Side-chain replacements in an antibody Fv against the Trp repressor

The surface this antibody covers on the Trp repressor of Gammaproteobacteria centres on the end of a helix and the short loop after it. Exposed backbone there offers hydrogen bonds, and the surrounding helices offer nonpolar patches.

Target sequence: MKRRSLEPLQPRAQAEEGLCRALLAMRDVGEMRAFLRDLCTPAEVEALVDRWSVVPHLLAGTPYREIHDLTAVSITTVGRVARYLNQGNGGYLAAAARAQQSRKPRRAADASIEPGLSCRAADAKAKPDKPRRAAQVRA

Starting Fv: VH: QVQLVQSGAEVKKPGASVKVSCKASGYTFIFAGIHWVRQAPGQGLEWMGWINPAYDATNYAQKVQGRVTMTADTSTSTAYMDLRSLRSDDTAVYYCARSQFELGIYVWGQGTTVTVSS VL: DIVMTQTPLSLSVTPGQPASISCKSSQSLLDFDGKNKLYWYLQKPGQPPQLLIYEASNRFSGVPDRFSGSGSGTDFTLKISRVEAEDVGIYYCMQYLQFPLTFGQGTKVEIK

This is the structural model for those sequences.
């Protein structure tokens, strides 16, 4: 809850839409990284990264103990991501499909919600890429 | 409908290798983990291992560690299990199965019978 | 490895009567999210296993309400309130708390 002496000029929904449009205006990972680092504190960026890193492991059915060990993300965060993946707004599933597709288009994969997973708004289209292993770190 | 369709029955001699395929059909899931579970004649279920196709990450049961390789080809939506140095006690029906974090294993292939005999 | 022990190993039931299967684990299956990673499967003759109950007590989609799961920690029970002919087969419990995944020995349910 904000503590302020003035009310903002825009409704919250309109302000949120403005932020979403700014995010969509980023042209590549470099610009997006710069924007997130300007917008967020380091702790806020870390929290976002933690939540996102859990999504592919959950989708693969990795046991929670292993997810915690692999990512160092707290069990509370793992559980929250799992809840939203199952009964959230579909954003995680959409991002997972599209992020992997843009990295490494491989096939005409059609990603859909399997029986028993409640992601009614999700529209997943791609398989995830393998993590990049940096054997060459020179620019 | 999501289905897992496995390759056909195999008869092998001790010391040989077998490679069983498992193809997703109906529609393709990008992030599902694939387990391999076997069942010797008249016996219970034995987990052999798992692969996360997104990272090519695997975990193998100790009993088959060193003899098994699990792979996934995301372009064909097909998982493979390659079991080497076969013994007569590897005679079993081999199942592939998909998992999801809340449901565990919830979709199974039809099974592939592998018979290892002299 | 987590050892899963089922009792009984065989059960012969008059149609319409209840059946109960116990599964005990060598360590607690309660995960950090407060859920027990215990799963029940039915393998009908000549078929692959099929999921009945996930996370100890939740029925999978399409599973009749005569099936119920209960228990926590190390002790779990599958109950069938009224056994029908289609329920014949081998029932397995499985833990998905950690790799390697492990199954109980199976309980064969027959109609007498």
């Amino acid at each position: 809850m904000k503590r302020r002496s003035l009310e903002p000029l825009q409704p919250r929904a309109q302000a949120e839409e403005g932020l979403c449009r700014a995010l969509l205006a980023m042209r590549d990972v470099g610009e997006m990284r710069a924007f997130l680092r300007d917008l967020c504190t380091p702790a806020e960026v870390e929290a976002l990264v933690d939540r996102w890193s859990v999504v592919p492991h959950l989708l693969a059915g990795t046991p929670y103990r292993e997810i915690h060990d692999l990512t160092a993300v707290s069990i509370t965060t793992v559980g929250r991501v799992a809840r939203y993946l199952n009964q959230g707004n579909g954003g995680y599933l959409a991002a997972a499909a599209r992020a992997q597709q843009s990295r490494k288009p491989r096939r005409a994969a059609d990603a859909s919600i399997e029986p028993g997973l409640s992601c009614r708004a999700a529209d997943a289209k791609a398989k995830p890429d393998k993590p990049r292993r940096a054997a060459q770190v020179r620019a | 409908q999501v289905q897992l369709v496995q390759s056909g029955a195999e008869v092998k001699k001790p010391g040989a290798s077998v490679k069983v395929s498992c193809k997703a059909s109906g529609y393709t899931f990008i992030f599902a983990g694939i387990h391999w579970v076997r069942q010797a004649p008249g016996q219970g279920l034995e987990w052999m291992g798992w692969i996360n196709p997104a990272y090519d990450a695997t975990n193998y049961a100790q009993k088959v560690q060193g003899r098994v390789t699990m792979t996934a080809d995301t372009s064909t939506s097909t998982a493979y299990m390659d079991l080497r140095s076969l013994r007569s006690d590897d005679t079993a029906v081999y199942y592939c199965a998909r998992s999801q974090f809340e449901l565990g294993i919830y979709v199974w292939g039809q099974g592939t019978t592998v018979t290892v005999s002299s | 490895d987590i050892v899963m022990t089922q009792t009984p190993l065989s059960l012969s039931v008059t149609p319409g009567q209840p059946a109960s299967i116990s599964c005990k684990s060598s360590q607690s299956l309660l995960d950090f999210d407060g859920k027990n990673k215990l799963y029940w499967y039915l393998q009908k003759p000549g078929q692959p296993p099929q999921l009945l109950i996930y996370e100890a007590s939740n029925r999978f989609s399409g599973v009749p309400d005569r099936f119920s799961g209960s228990g926590s920690g190390t002790d779990f029970t599958l109950k069938i309130s009224r056994v029908e002919a289609e329920d014949v087969g081998i029932y397995y419990c499985m833990q998905y708390l950690q790799f390697p995944l492990t199954f109980g020995q199976g309980t064969k349910v027959e109609i007498k």

All structures and binding effects described here are computed, not measured. Residues are numbered sequentially along each chain, not by an antibody scheme.

At the start, heavy-chain Gly33, Trp50 and Ser99 hydrogen-bond to the backbone of target Ala60. Heavy-chain Phe31, Tyr55 and Phe101 lie against the nearby helices, while the light chain covers target Gly61, Pro63, Tyr64, Glu66 and Ile75. Each mutant is built on the best design so far and judged against it.

Mutant 1. For heavy-chain Phe29→Lys + Ala32→Lys, predicted affinity is compromised. In CDR-H1, Phe29 has no lasting target contact and Ala32 only grazes target Leu59 and Ala60. The mutant cannot be placed reliably on the target. Position 29 usually anchors this loop in the antibody core, so a charge there may distort it, but either lysine could be responsible. Both are dropped.

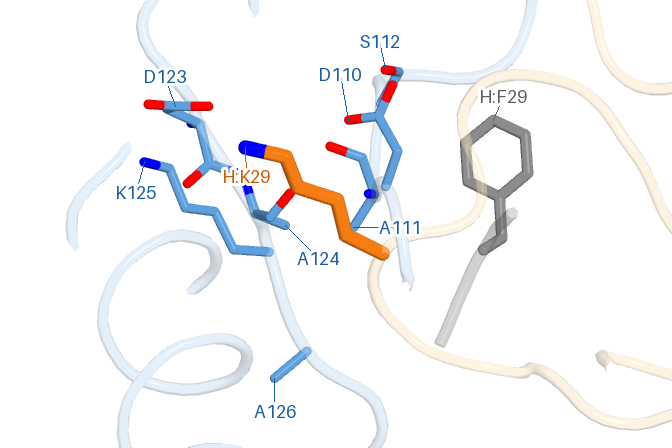
Heavy-chain Phe29→Lys laid onto the earlier pose near target Asp110 to Ser112 and Asp123 to Ala126, with the old side chain gray, the new one orange and target residues blue. In every panel, a dashed line is a polar contact in that particular model; some don't hold up in repeat predictions, and the text doesn't count them.

Mutant 2. In the light-chain Leu97→Asp variant, the binder's modelled hold on the target is weaker. This CDR-L3 leucine only brushes target Pro63, and the mutant yields no trustworthy pose. A carboxylate may unsettle the loop that presents light-chain Tyr96 and Phe99 to the target. Leucine stays.

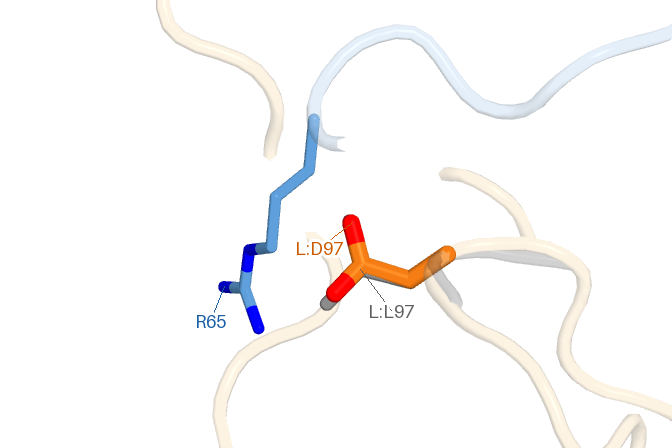
Light-chain Leu97→Asp laid onto the earlier pose, with target Arg65.

Mutant 3. Compared with the best design so far, the binder carrying heavy-chain Tyr106→Trp shows about the same predicted affinity. The tyrosine in CDR-H3 hydrogen-bonds to target Glu114, whereas tryptophan finds no stable partner. The binder shifts, and heavy-chain Trp50 loses its bond to target Ala60. The contacts do not explain why these losses cost so little. Tryptophan is not adopted.

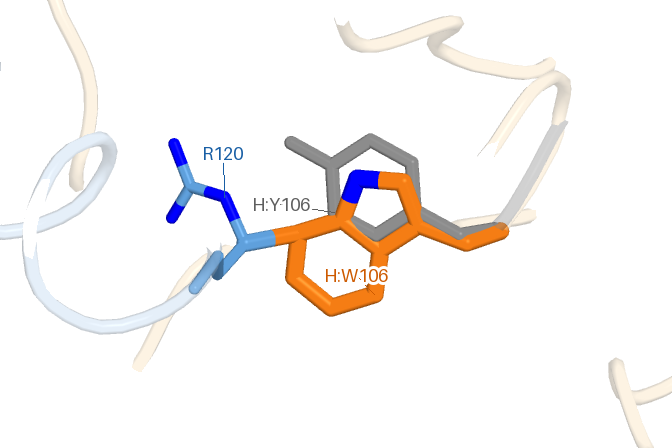
Heavy-chain Tyr106→Trp with target Arg120, the old binder laid onto the new pose.

Mutant 4. Heavy-chain Ala54→Arg makes predicted binding weaker. The CDR-H2 alanine has no persistent target contact, and the arginine version has no dependable pose to interpret. A long, positively charged side chain may be unwelcome here, and it is discarded.

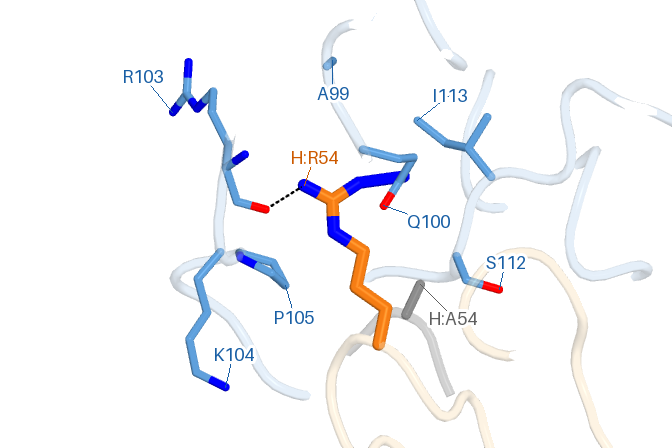
Heavy-chain Ala54→Arg with target residues including Ala99, Gln100, Arg103 and Lys104.

Mutant 5. The sequence containing heavy-chain Ile30→Thr + Gly33→Val is expected to bind more loosely. Beforehand, Ile30 just reaches target Arg107, and Gly33 makes a backbone-to-backbone hydrogen bond with target Ala60. The mutant's placement is uncertain. A branched valine plausibly obstructs the close approach that glycine allows, though the pair does not isolate this effect. Neither replacement is kept.

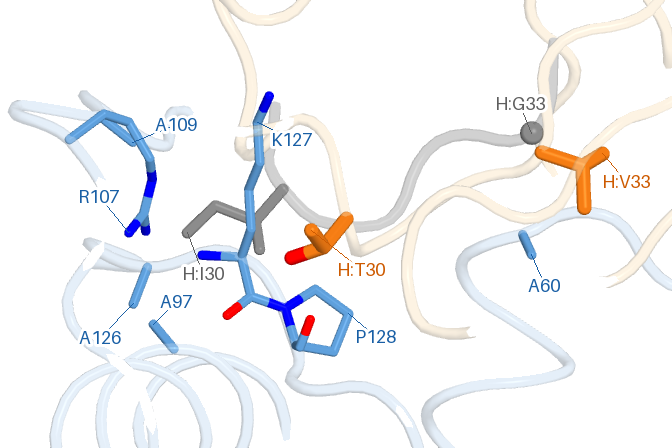
Heavy-chain Ile30→Thr + Gly33→Val laid onto the earlier pose, with target residues including Ala60, Ala97 and Arg107.

Mutant 6. For heavy-chain Ala54→Trp, predicted affinity is improved. Where alanine makes no lasting contact, the indole rests against target Trp52, Pro56, Ala96, Ala99 and Gln100. The binder also moves, and heavy-chain Tyr55 gains a hydrogen bond to the backbone of target Ser53. Since arginine fares worse here, size alone seems insufficient: a broad aromatic face probably suits this largely nonpolar patch. This becomes the best design so far.

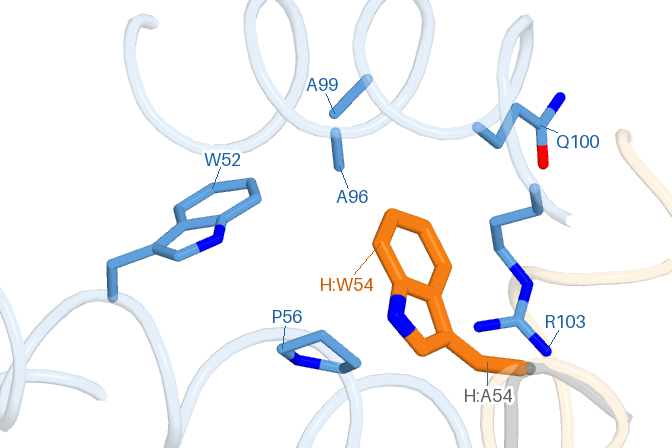
Heavy-chain Ala54→Trp with target Trp52, Pro56, Ala96, Ala99, Gln100 and Arg103, the old binder laid onto the new pose.

Mutant 7. In the heavy-chain Asp56→Gly variant, the computed hold on the target is essentially unchanged. The pose shifts, but neither residue engages the target steadily, which suggests that this CDR-H2 side chain contributes little. Aspartate is retained.

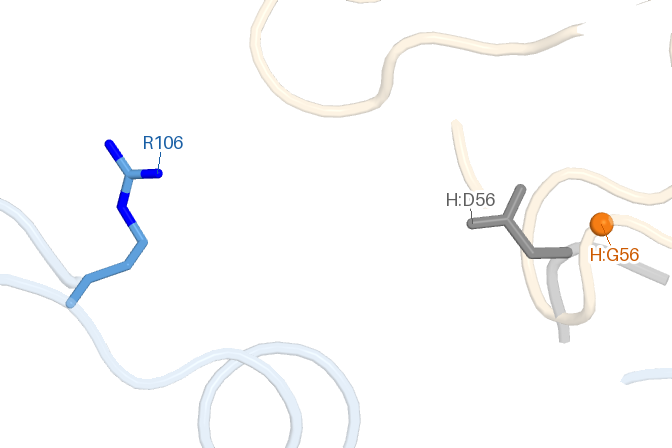
Heavy-chain Asp56→Gly with target Arg106.

Mutant 8. Against the best design so far, the binder carrying heavy-chain Tyr55→Gln shows little change in predicted affinity. Tyrosine lies on target Pro56 and His57 and bonds to the Ser53 backbone. Glutamine keeps the Pro56 contact and hydrogen-bonds to His57 instead, while a shift brings heavy-chain Trp54 against target Leu59. The exchanges appear to balance, and tyrosine stays.

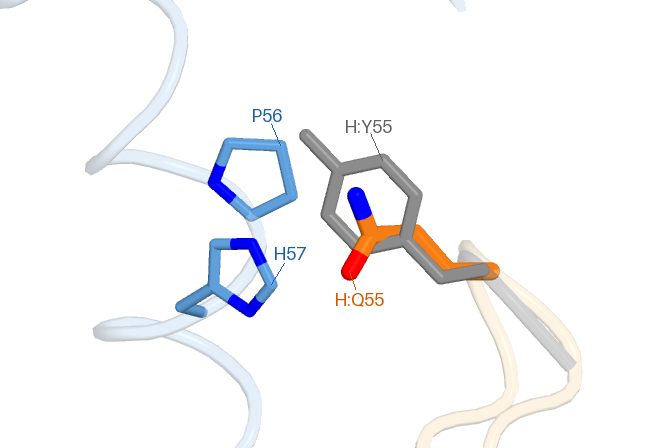
Heavy-chain Tyr55→Gln with target Pro56 and His57, the old binder laid onto the new pose.

Mutant 9. Light-chain Phe32→Leu makes no appreciable difference to modelled binding. In the current pose, this CDR-L1 ring touches target Tyr64, Ile75 and Val78, whereas leucine reaches only Ile75. As the binder adjusts, heavy-chain Asn59 gains a hydrogen bond to target Glu66, perhaps offsetting the lost packing. Phenylalanine remains.

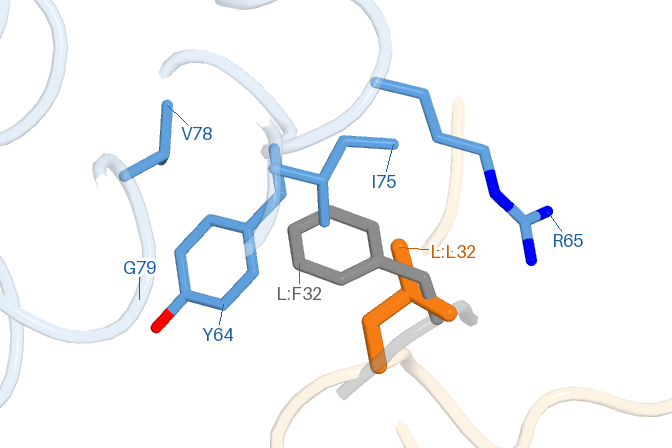
Light-chain Phe32→Leu with target Tyr64, Arg65, Ile75, Val78 and Gly79.

Mutant 10. The sequence containing heavy-chain Phe31→Leu is predicted to bind more tightly. The CDR-H1 phenylalanine contacts target Leu59, Ala96 and Ala97, and leucine keeps just the alanines. The pose shifts, and heavy-chain Asn59 bonds to target Glu66. A smaller nonpolar side chain may let the whole binder settle better despite touching less locally. The replacement is carried forward alongside heavy-chain Trp54.

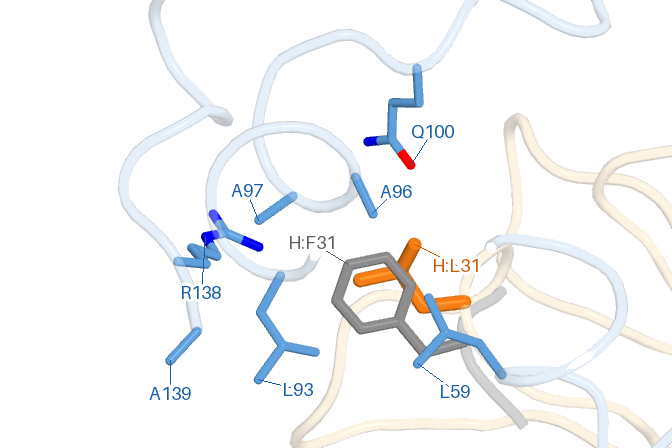
Heavy-chain Phe31→Leu with target residues including Leu59, Leu93, Ala96, Ala97 and Gln100.

Mutant 11. For heavy-chain Ala32→Met, computed affinity is practically unaltered. Methionine, like alanine, only skims target Leu59 and Ala60. In the shifted pose, heavy-chain Glu102 gains a hydrogen bond to target Asn86, but heavy-chain Asn59 loses target Glu66 and light-chain Asp31 leaves target Tyr64. Extra length seems tolerated without benefit, so alanine stays.

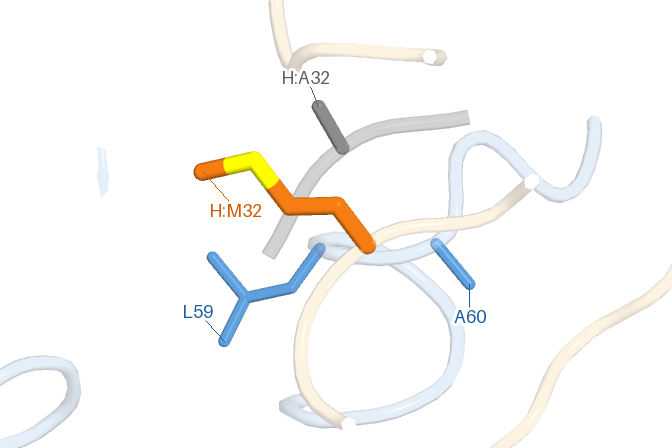
Heavy-chain Ala32→Met with target Leu59 and Ala60.

Mutant 12. In the light-chain Phe99→Tyr variant, the predicted hold on the target is weaker. Either ring sits against target Pro63 and Glu66, but the binder moves. Heavy-chain Trp50 loses both its hydrogen bond and its packing with target Ala60, and heavy-chain Leu31 leaves target Ala97, although heavy-chain Phe101 gains a backbone bond with target Leu59. Accommodating the hydroxyl apparently costs fit elsewhere. Phenylalanine is kept.

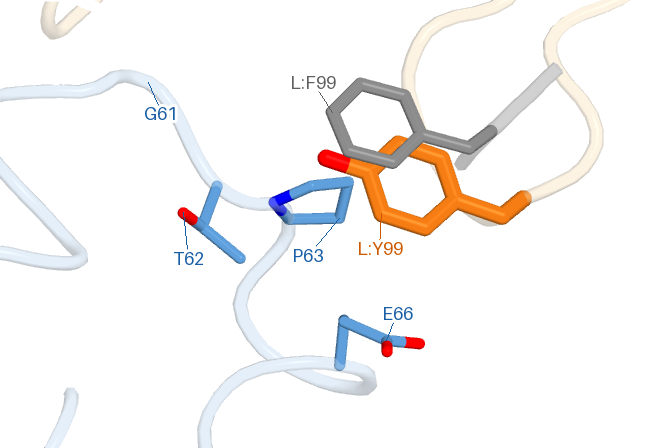
Light-chain Phe99→Tyr with target Gly61, Thr62, Pro63 and Glu66.

Mutant 13. Relative to the best design so far, the binder carrying heavy-chain Phe101→Trp + light-chain Gln98→Asp shows similar predicted affinity. Phe101 contacts target Leu58, Leu85 and Asn86, while tryptophan, in an altered pose, meets Ala82 and Asn86. Light-chain Gln98 hardly reaches target Pro63, but aspartate forms a salt bridge with target Arg65. The charge pair might compensate for lost leucine contacts, or both replacements might be neutral. Neither is adopted.

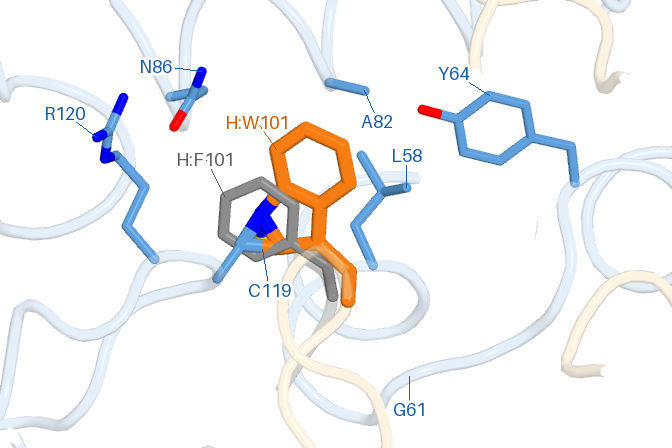
Heavy-chain Phe101→Trp with target residues including Leu58, Ala82 and Asn86, the old binder laid onto the new pose.

Mutant 14. Heavy-chain Glu102→Leu + Tyr106→Asp makes predicted binding stronger. By this stage Glu102 only grazes target Asn86, and leucine packs against it. Neither residue at position 106 has a lasting target contact. With the accompanying shift, heavy-chain Phe101 gains a backbone-to-backbone bond with target Leu59, while heavy-chain Trp50 stops packing against target Ala60. Leucine may be easier to bury than a carboxylate, but aspartate could also influence CDR-H3, so the credit belongs to the pair. Both are carried forward.

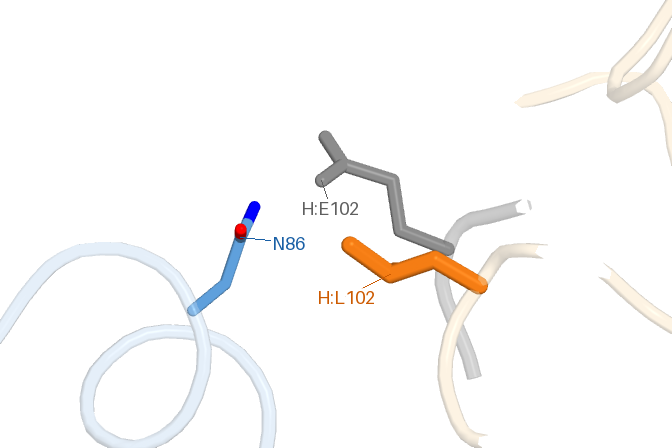
Heavy-chain Glu102→Leu with target Asn86.

Mutant 15. The sequence containing heavy-chain Leu31→Met is expected to bind about as tightly. Both side chains cover target Ala96 and Ala97, suggesting that either medium-sized nonpolar residue serves this patch. Leucine remains.

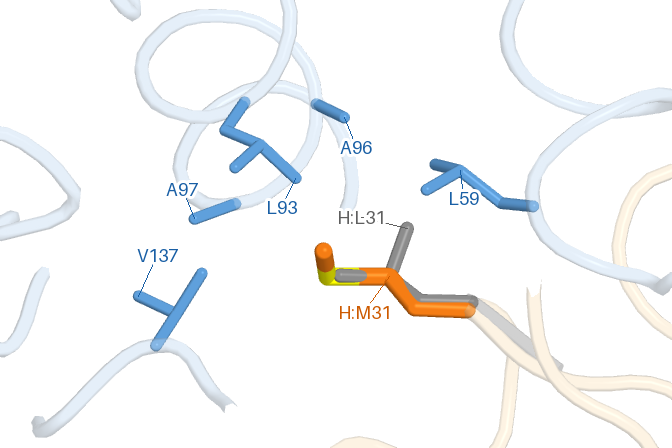
Heavy-chain Leu31→Met with target Leu59, Leu93, Ala96, Ala97 and Val137, the old binder laid onto the new pose.

Mutant 16. For light-chain Asp31→Glu, predicted affinity is about the same. The pose shifts, yet both acids rest against target Tyr64, so the extra methylene appears to add nothing. Aspartate stays.

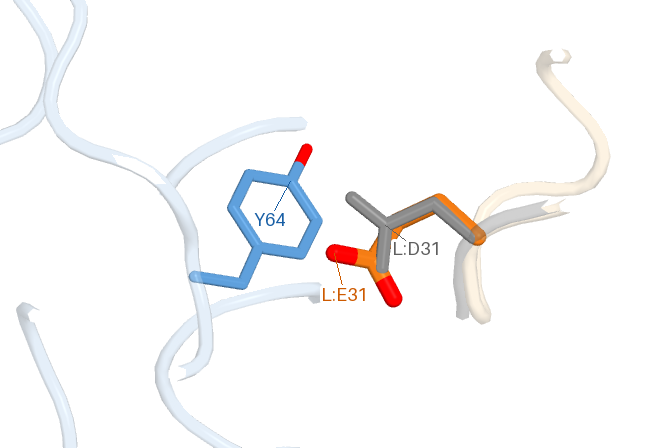
Light-chain Asp31→Glu with target Tyr64, the old binder laid onto the new pose.

The best design overall is mutant 14, which carries heavy-chain Phe31→Leu + Ala54→Trp + Glu102→Leu + Tyr106→Asp and the starting light chain. Its predicted binding is far better than the start's, and its interface is modelled with confidence.

Final Fv: VH: QVQLVQSGAEVKKPGASVKVSCKASGYTFILAGIHWVRQAPGQGLEWMGWINPWYDATNYAQKVQGRVTMTADTSTSTAYMDLRSLRSDDTAVYYCARSQFLLGIDVWGQGTTVTVSS VL: DIVMTQTPLSLSVTPGQPASISCKSSQSLLDFDGKNKLYWYLQKPGQPPQLLIYEASNRFSGVPDRFSGSGSGTDFTLKISRVEAEDVGIYYCMQYLQFPLTFGQGTKVEIK

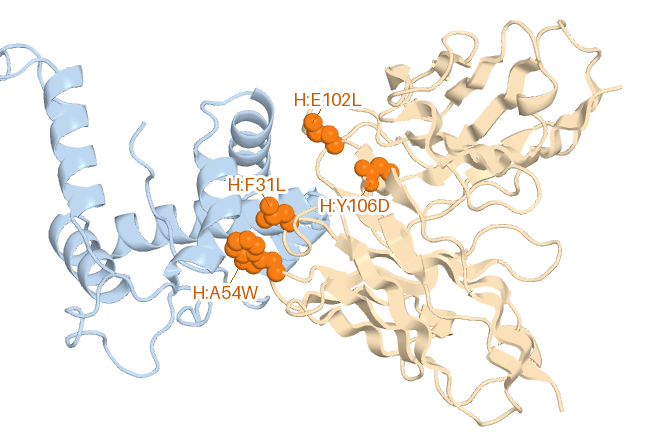
The whole final complex, with the target pale blue, the binder pale orange and side chains that differ from the start as orange spheres.

On this target, the predictions favor a binder that grips the exposed backbone from Leu59 to Gly61. Heavy-chain Gly33, Trp50 and Ser99 bond to target Ala60, the backbone of heavy-chain Phe101 to target Leu59, and light-chain Tyr96 to target Gly61.

Around that centre, they favor nonpolar side chains sized to each patch. In the heavy chain, this means tryptophan at 54 against target Trp52, Pro56 and Ala96, leucine or methionine at 31 over target Ala96 and Ala97, and an aromatic ring at 101 near target Ala82 and Asn86. Heavy-chain Leu102 is supported only together with Asp106. In the light chain, phenylalanine at 99 suits target Pro63 and Glu66. There is more latitude at heavy-chain 55 (tyrosine or glutamine), light-chain 31 (either acid) and light-chain 32 (phenylalanine or leucine).

The predictions argue against arginine at heavy-chain 54, paired lysines at heavy-chain 29 and 32, aspartate at light-chain 97 and a ring hydroxyl at light-chain 99. They also suggest keeping glycine at heavy-chain 33, although its replacement is tested only alongside another.